A binder for this site faced two chemical demands at once: exposed strand backbone needed hydrogen-bond partners, while nonpolar patches bordered by charged residues needed covering. The target was an alpha-ketoglutarate-dependent dioxygenase AlkB-like domain-containing protein from Bilateria, and the binder was a 78-residue minibinder.

Target sequence: MRELHPHLDRLKYEYNHWDDAIHGFREIERSRWSKSSSNILARIRHLAFPGPEKQQLPQTHILDLAQSGVIKPHVDSVRFCGNIICGVCLLSDAVMRLVNVDHKDQIVDVLLQRCSLYIMKDQSRFNYTHEVLGDKESFFGNEAVERGRRVSIICRNHPSEKN

Starting binder: DDDDDDLDLDNLNFKFEIDLQITVDGKPYRLNPIELSEDFSEEEFKEAFEKLSEEAKEAVRKLFGDDISLLLVVKIRN

The predicted pose of the binder on its target:
Amino acid sequence: MRELHPHLDRLKYEYNHWDDAIHGFREIERSRWSKSSSNILARIRHLAFPGPEKQQLPQTHILDLAQSGVIKPHVDSVRFCGNIICGVCLLSDAVMRLVNVDHKDQIVDVLLQRCSLYIMKDQSRFNYTHEVLGDKESFFGNEAVERGRRVSIICRNHPSEKN
Amino acid sequence: DDDDDDLDLDNLNFKFEIDLQITVDGKPYRLNPIELSEDFSEEEFKEAFEKLSEEAKEAVRKLFGDDISLLLVVKIRN
Repeated sequence: MRELHPHLDRLKYEYNHWDDAIHGFREIERSRWSKSSSNILARIRHLAFPGPEKQQLPQTHILDLAQSGVIKPHVDSVRFCGNIICGVCLLSDAVMRLVNVDHKDQIVDVLLQRCSLYIMKDQSRFNYTHEVLGDKESFFGNEAVERGRRVSIICRNHPSEKN
Repeated sequence: DDDDDDLDLDNLNFKFEIDLQITVDGKPYRLNPIELSEDFSEEEFKEAFEKLSEEAKEAVRKLFGDDISLLLVVKIRN
């Protein structure tokens, strides 16, 4: 996180956002990284995106959630984002909840441990909303998950039909 | 203060490991952790999935169909 601190620390957390999708957050987009971070991100992108490198969006989305922050259920734009979304989970464990858009009773909770990578592909990316639970709602089964400040680094690809 | 996150690939002892823990309709499931090679493929993930109990496999297939590689969680440090 040391190369991100100067960029994040000058931002205030947003609690009353226009769209109401994310509360208690700050965010940046970044395409340039140190050599060491670039090498790690290249390994991550190689694992997540099997197609040619130019099919990947070069920008990463860095989302910093305060301890009380939440990401409400959503599906990323299919107009601007392709079939694969992946994210590195930093600083805190979290619970990501997936809900089938057509069958709201079909709920999957995913434990995202600190220093883990999730990859959502095709059906999990398109047919489920995803959210990150806040500290008061963070349970995995019956066990409380200690949710603190969470930073994610999110990589996406282009929609495949146009590339 | 532990906010320094070392993303340096030159620390060659870091390993990638599948460590998927989910609940499906409130019932917990865990894939046994599997260390990934640099040449990891979806076939290796599918082989690991087939080692789950028939109950676990049915629960995952009910939600995601036959393409179980659609949701992957990988641990990238230890």

All structures and binding changes described here were computational predictions, not observations. Each candidate was built on the baseline, the best design up to that point, and compared with it.

## Candidate 1: L7I+L71F

With L7I+L71F applied, predicted binding was maintained, and the baseline stood. Binder position 7 had no steady contact with either side chain. On strand 4, L71 had rested against target L98, whereas F71 also reached M96, V110, Y118, M120 and S124. The ring fitted this largely nonpolar patch, but broader coverage brought no evident gain.

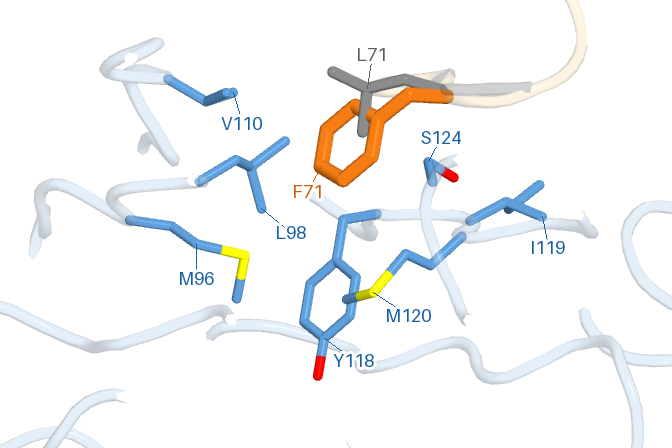
L71F beside target M96, L98, V110 and Y118, with the old side chain gray, the new one orange and target residues blue. Throughout, dashed lines are the polar contacts of just the one model drawn; the text counts only contacts that most of the models share.

## Candidate 2: F16Y

With F16Y installed, the design was predicted to be an equivalent binder, and it was not kept. On binder strand 1, F16 had lain against target R43 and L47. Tyrosine retained L47 and hydrogen-bonded to R43, a bond that perhaps only repaid the cost of displacing water.

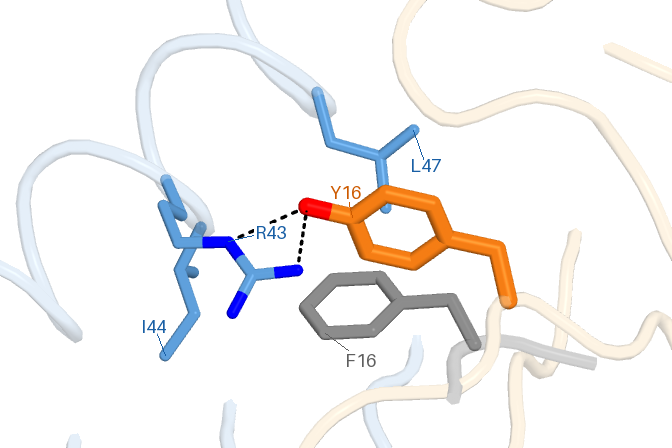
F16Y with target R43, I44 and L47.

## Candidate 3: F16L

F16L left the modelled hold on the target tighter and entered the baseline. Leucine gave up target R43 but kept L47. Elsewhere, binder D39 gained a hydrogen bond to target H46, and binder V73 met target Y118. The smaller side chain may have let neighbouring surfaces settle together.

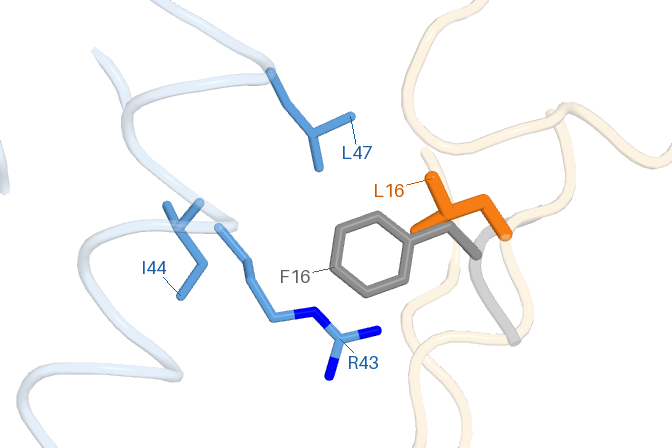
F16L with target R43, I44 and L47.

## Candidate 4: F14V+F40W

When the binder took on F14V+F40W, its predicted engagement was severely impaired, and the pair was dropped. Loop residue F14 had covered target I40, R43 and I44, while valine only grazed R43 and L47. Binder W40 lost the phenylalanine's contact with target L47, and binder L7 left target L90, L91 and V151. Either replacement could have caused the disruption.

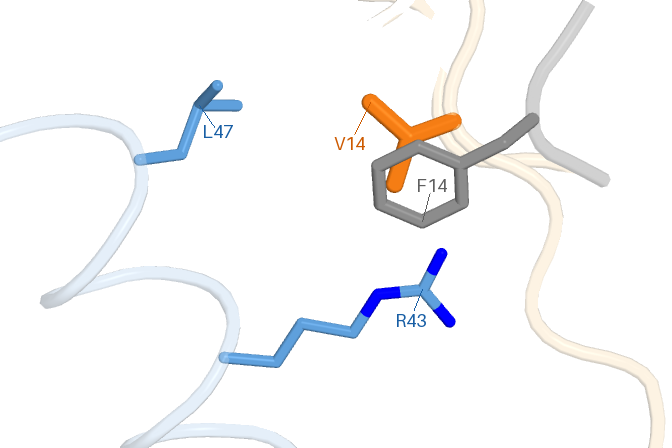
F14V near target R43 and L47, with the old binder laid onto the new pose.

## Candidate 5: L71T+K75T

L71T+K75T was predicted to disfavor complex formation and was discarded. Binder L71, loosely set by target L98 and V110 in this baseline, became a threonine hydrogen-bonded to target S124. Position 75 stayed marginal, while binder L70 lost its backbone bond to S124. The new polar contact may simply have displaced an existing one.

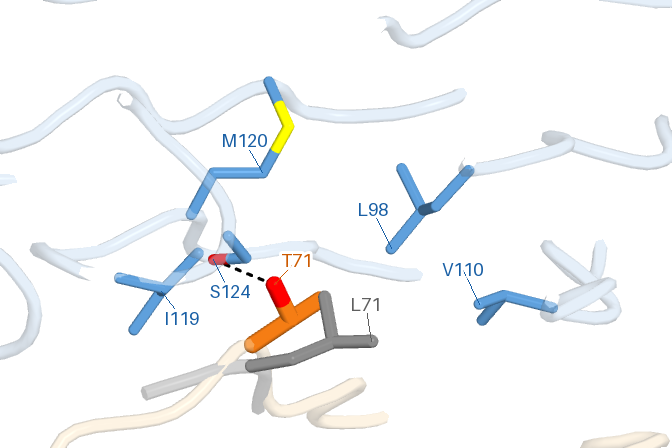
L71T with target L98, V110 and S124.

## Candidate 6: D6R+G26K

D6R+G26K was evaluated for its effect on binding, and the prediction was neutral, leaving the baseline unchanged. On binder helix 1, D6 had formed a salt bridge with target R114, whereas arginine only brushed L90 and L91. Binder position 26 remained at the fringe of target G141. The salt bridge appeared dispensable, as solvent-exposed ones often are.

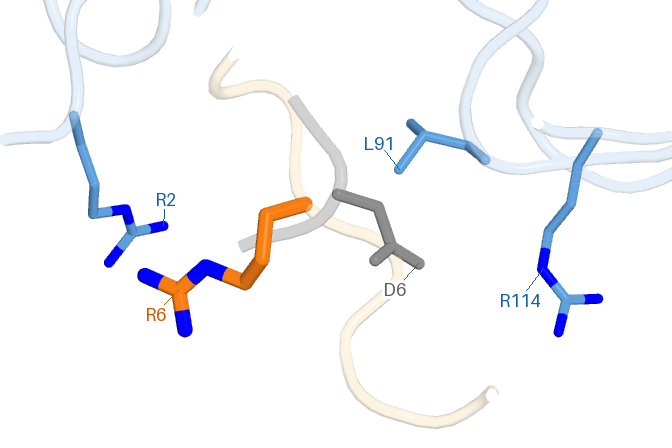
D6R with target R2, L91 and R114.

## Candidate 7: L16K+V73S

With L16K+V73S applied, predicted binding was sharply reduced, and the pair was rejected. Binder L16 had contacted target L47, and V73 had contacted L112 and Y118. No reliable pose emerged for the variant. Placing a charge and a hydroxyl against nonpolar surfaces was plausibly costly, though their shares could not be separated.

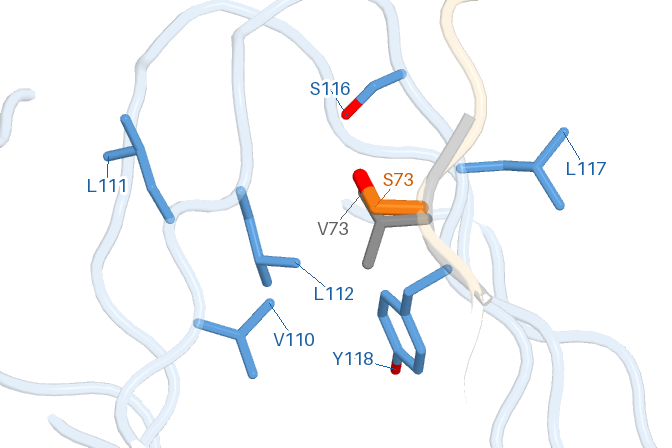
V73S with target V110, L112 and Y118.

## Candidate 8: I22P+N78Y

With I22P+N78Y installed, the design was predicted to be a far inferior binder and was set aside. On binder strand 2, I22 had lain against target V108 and V110, while terminal N78 had no steady partner. The variant could not be placed with confidence. Proline, which lacks an amide hydrogen and suits strands poorly, was the likelier cause.

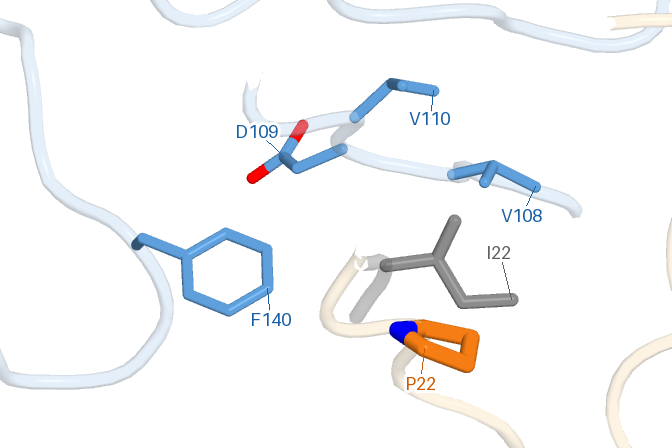
I22P near target V108 and V110, with the variant laid onto the earlier design's pose.

## Candidate 9: K75R

K75R left the modelled hold about as it was, so the baseline stood. Lysine on binder strand 4 had skimmed target Q113 through S116, whereas arginine lay against Q113 and hydrogen-bonded to it. Losses elsewhere, including binder V73 against target Y118, may have offset that gain.

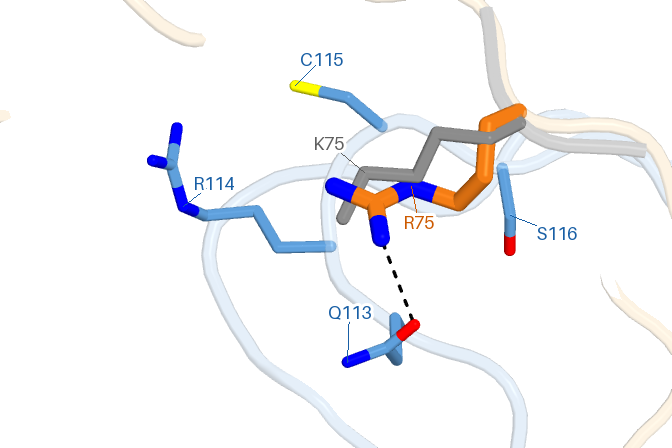
K75R with target Q113, R114, C115 and S116.

## Candidate 10: D6Y+K75H

When the binder took on D6Y+K75H, its expected engagement was greatly impaired, and neither replacement was kept. Histidine bonded to target Q113 as arginine had, but Y6 lost the R114 salt bridge and found no steady partner. Binder L7 also left target L91 and V151, and binder L9 left W33. Since D6R had been tolerated, this wider loosening seemed a better explanation than the broken bridge.

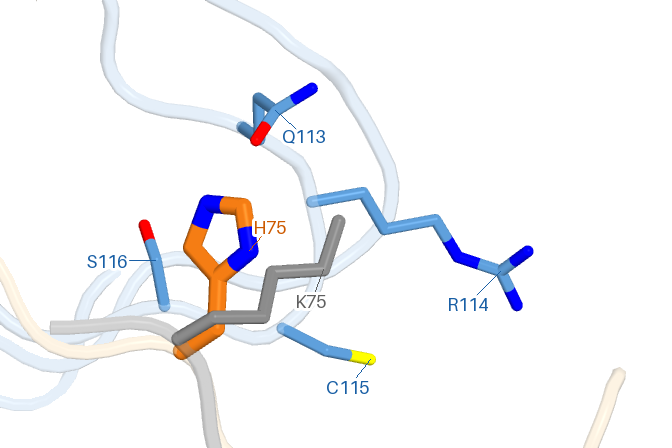
K75H with target Q113, R114, C115 and S116.

## Candidate 11: L9F+L12F

L9F+L12F was predicted to disfavor complex formation and was not adopted. Loop residue L9 had nestled among target W33, S37, I40, L41 and I153, but F9 only grazed I40. Binder position 12 lost target C115, and binder D10 lost its hydrogen bond to target S36. Together, the rings apparently prevented this loop from seating.

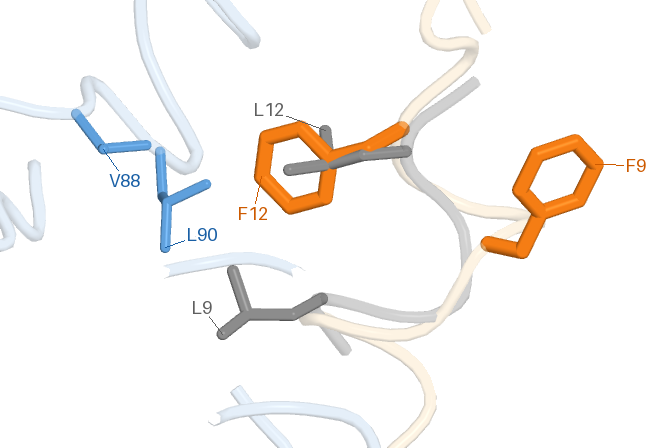
L9F+L12F near target V88 and L90, with the old binder laid onto the new pose.

## Candidate 12: F14G+K75R

F14G+K75R was evaluated, and the predicted effect on binding was favorable, making it the baseline. Glycine traded the ring's packing on target I40, R43 and I44 for a backbone hydrogen bond to R43, and R75 again bonded to target Q113. Binder L12 gained target I40, V88 and a backbone bond to R43. Because K75R alone had been neutral, the gain pointed to glycine, which may have let the loop bend closer than phenylalanine or valine allowed.

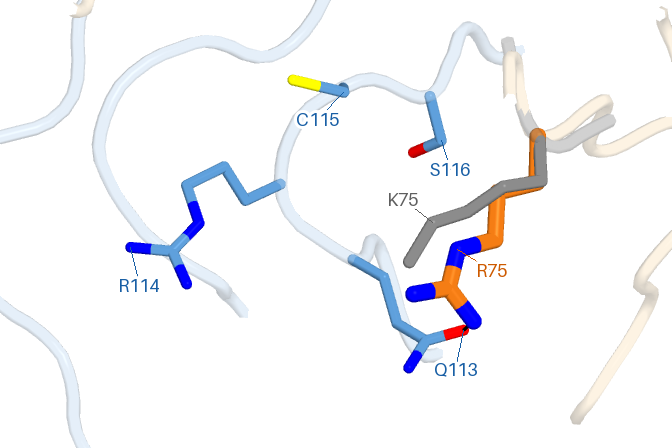
K75R, one of this pair, with target Q113 through S116.

## Candidate 13: L7V+L12A

With L7V+L12A applied, predicted binding was reduced, and the baseline stood. Binder L7 had covered target L90, L91 and V151, but valine made no steady contact. A12 surrendered leucine's packing on target I40, V88, L90 and C115, and binder L9 lost part of its pocket. The shorter side chains probably could not reach these nonpolar surfaces.

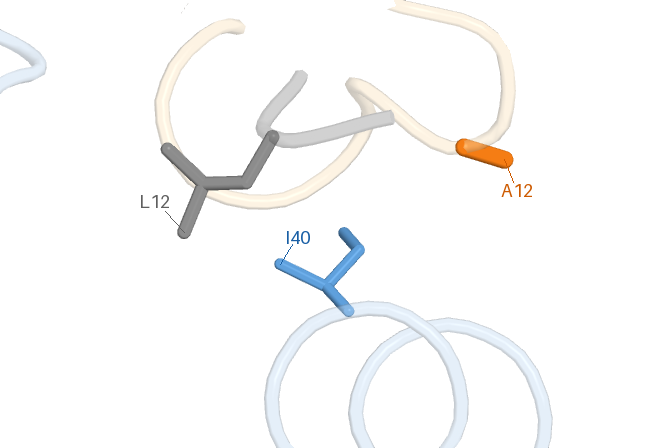
L12A near target I40, with the old binder laid onto the new pose.

## Candidate 14: L70A+V74A

With L70A+V74A installed, the design was predicted to be a superior binder and became the baseline. A70 lost contact with target D122 but kept the backbone bonds to K121 and S124. A74 stayed paired with target L117 and released L47, which binder L36 now met. Binder L16 reached target L117, although binder L12 lost several contacts. Less bulk may have allowed a closer fit, but neither replacement was tested alone.

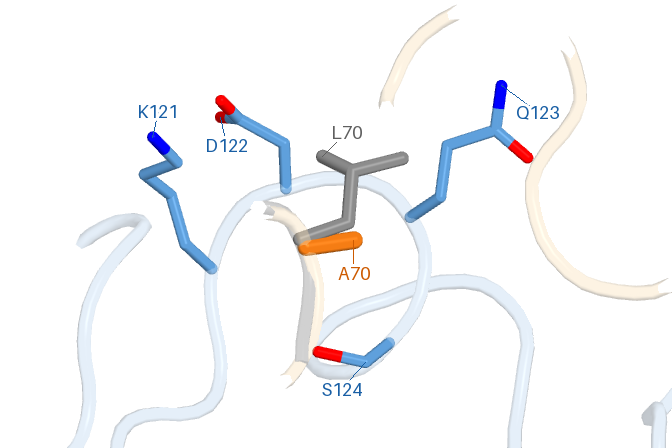
L70A with target K121, D122, Q123 and S124.

## Candidate 15: D67L

D67L left the modelled hold much looser and was rejected. Loop residue D67 had sat near the like charge of target D122 while hydrogen-bonding to the backbone of Q123. Leucine removed the repulsion and still touched Q123, but that bond vanished, as did the one from binder S69 to target K121. This polar network apparently outweighed the charge penalty.

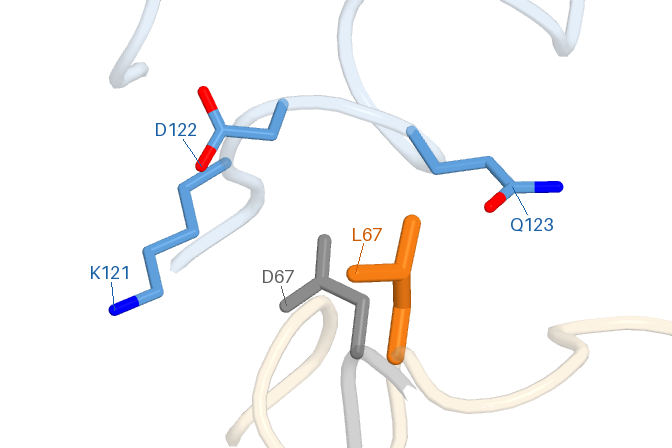
D67L with target K121, D122 and Q123.

## Candidate 16: L12F+R75P

When the binder took on L12F+R75P, its predicted engagement was preserved, and the baseline remained. F12 kept leucine's contacts with target V88 and C115, adding I44, L90, S116 and a backbone bond to R43. Proline lost the hydrogen bond to target Q113 but still lay against Q113 and S116. Gains and losses may have cancelled, and the ring evidently could fit here with binder L9 and G14 present.

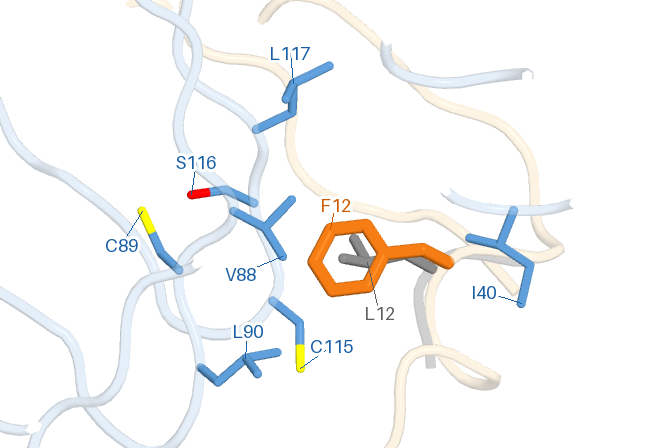
L12F with target V88, L90, C115 and S116.

## Candidate 17: L9V+A70F

L9V+A70F was predicted to disfavor complex formation and was dropped. Valine kept target W33, S37 and I40 but no longer reached L41 or I153. F70 retained its backbone bonds and added packing on target K121, D122 and Q123. An underfilled pocket at binder position 9, renewed bulk at 70, or both could have explained the decline.

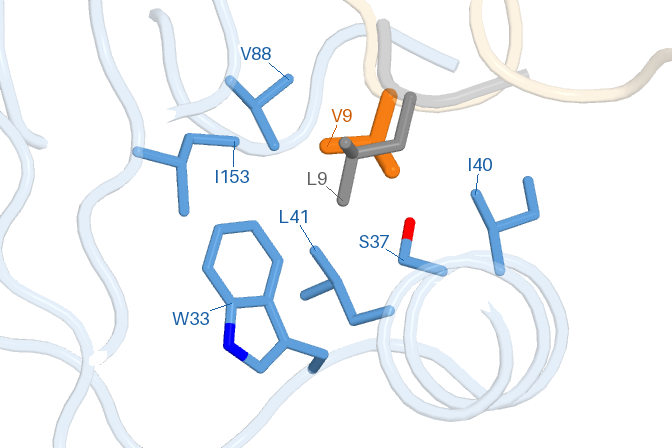
L9V with target W33, S37, I40, L41 and I153.

## What the predictions favored

Candidate 14 was the best overall, carrying F14G, F16L, L70A, V74A and K75R. It was predicted to bind far better than the starting design, with a confidently modelled interface.

Final binder: DDDDDDLDLDNLNGKLEIDLQITVDGKPYRLNPIELSEDFSEEEFKEAFEKLSEEAKEAVRKLFGDDISALLVARIRN

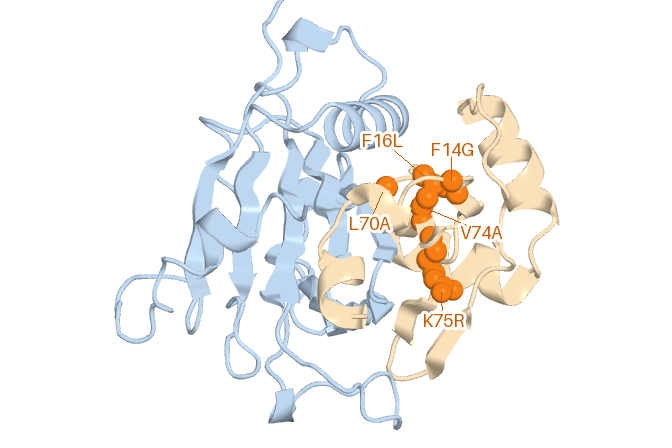
The final complex, with the target pale blue, the binder pale orange and side chains that differ from the start as orange spheres.

The predictions favored backbone pairing, with binder Q21 and T23 along target L111 and D109, and binder A70, L72 and A74 along target K121, I119 and L117. Nonpolar side chains supported this framework: binder L9 in the pocket by target W33, L7 by L91 and V151, L12 by V88, I22 by V108 and V110, and F40 by L47. Leucine was preferred at binder position 16, glycine at 14, and alanines jointly at 70 and 74. Position 67 was better served by a hydrogen-bond acceptor than by leucine, while 75 tolerated several side chains.

Changes to avoid, mostly inferred from paired replacements, were resizing binder L9, shortening L7 and L12 together, making positions 16 and 73 polar, and putting proline at 22. Overall, the predictions favored intact backbone bonds and closely fitting side chains over added bulk.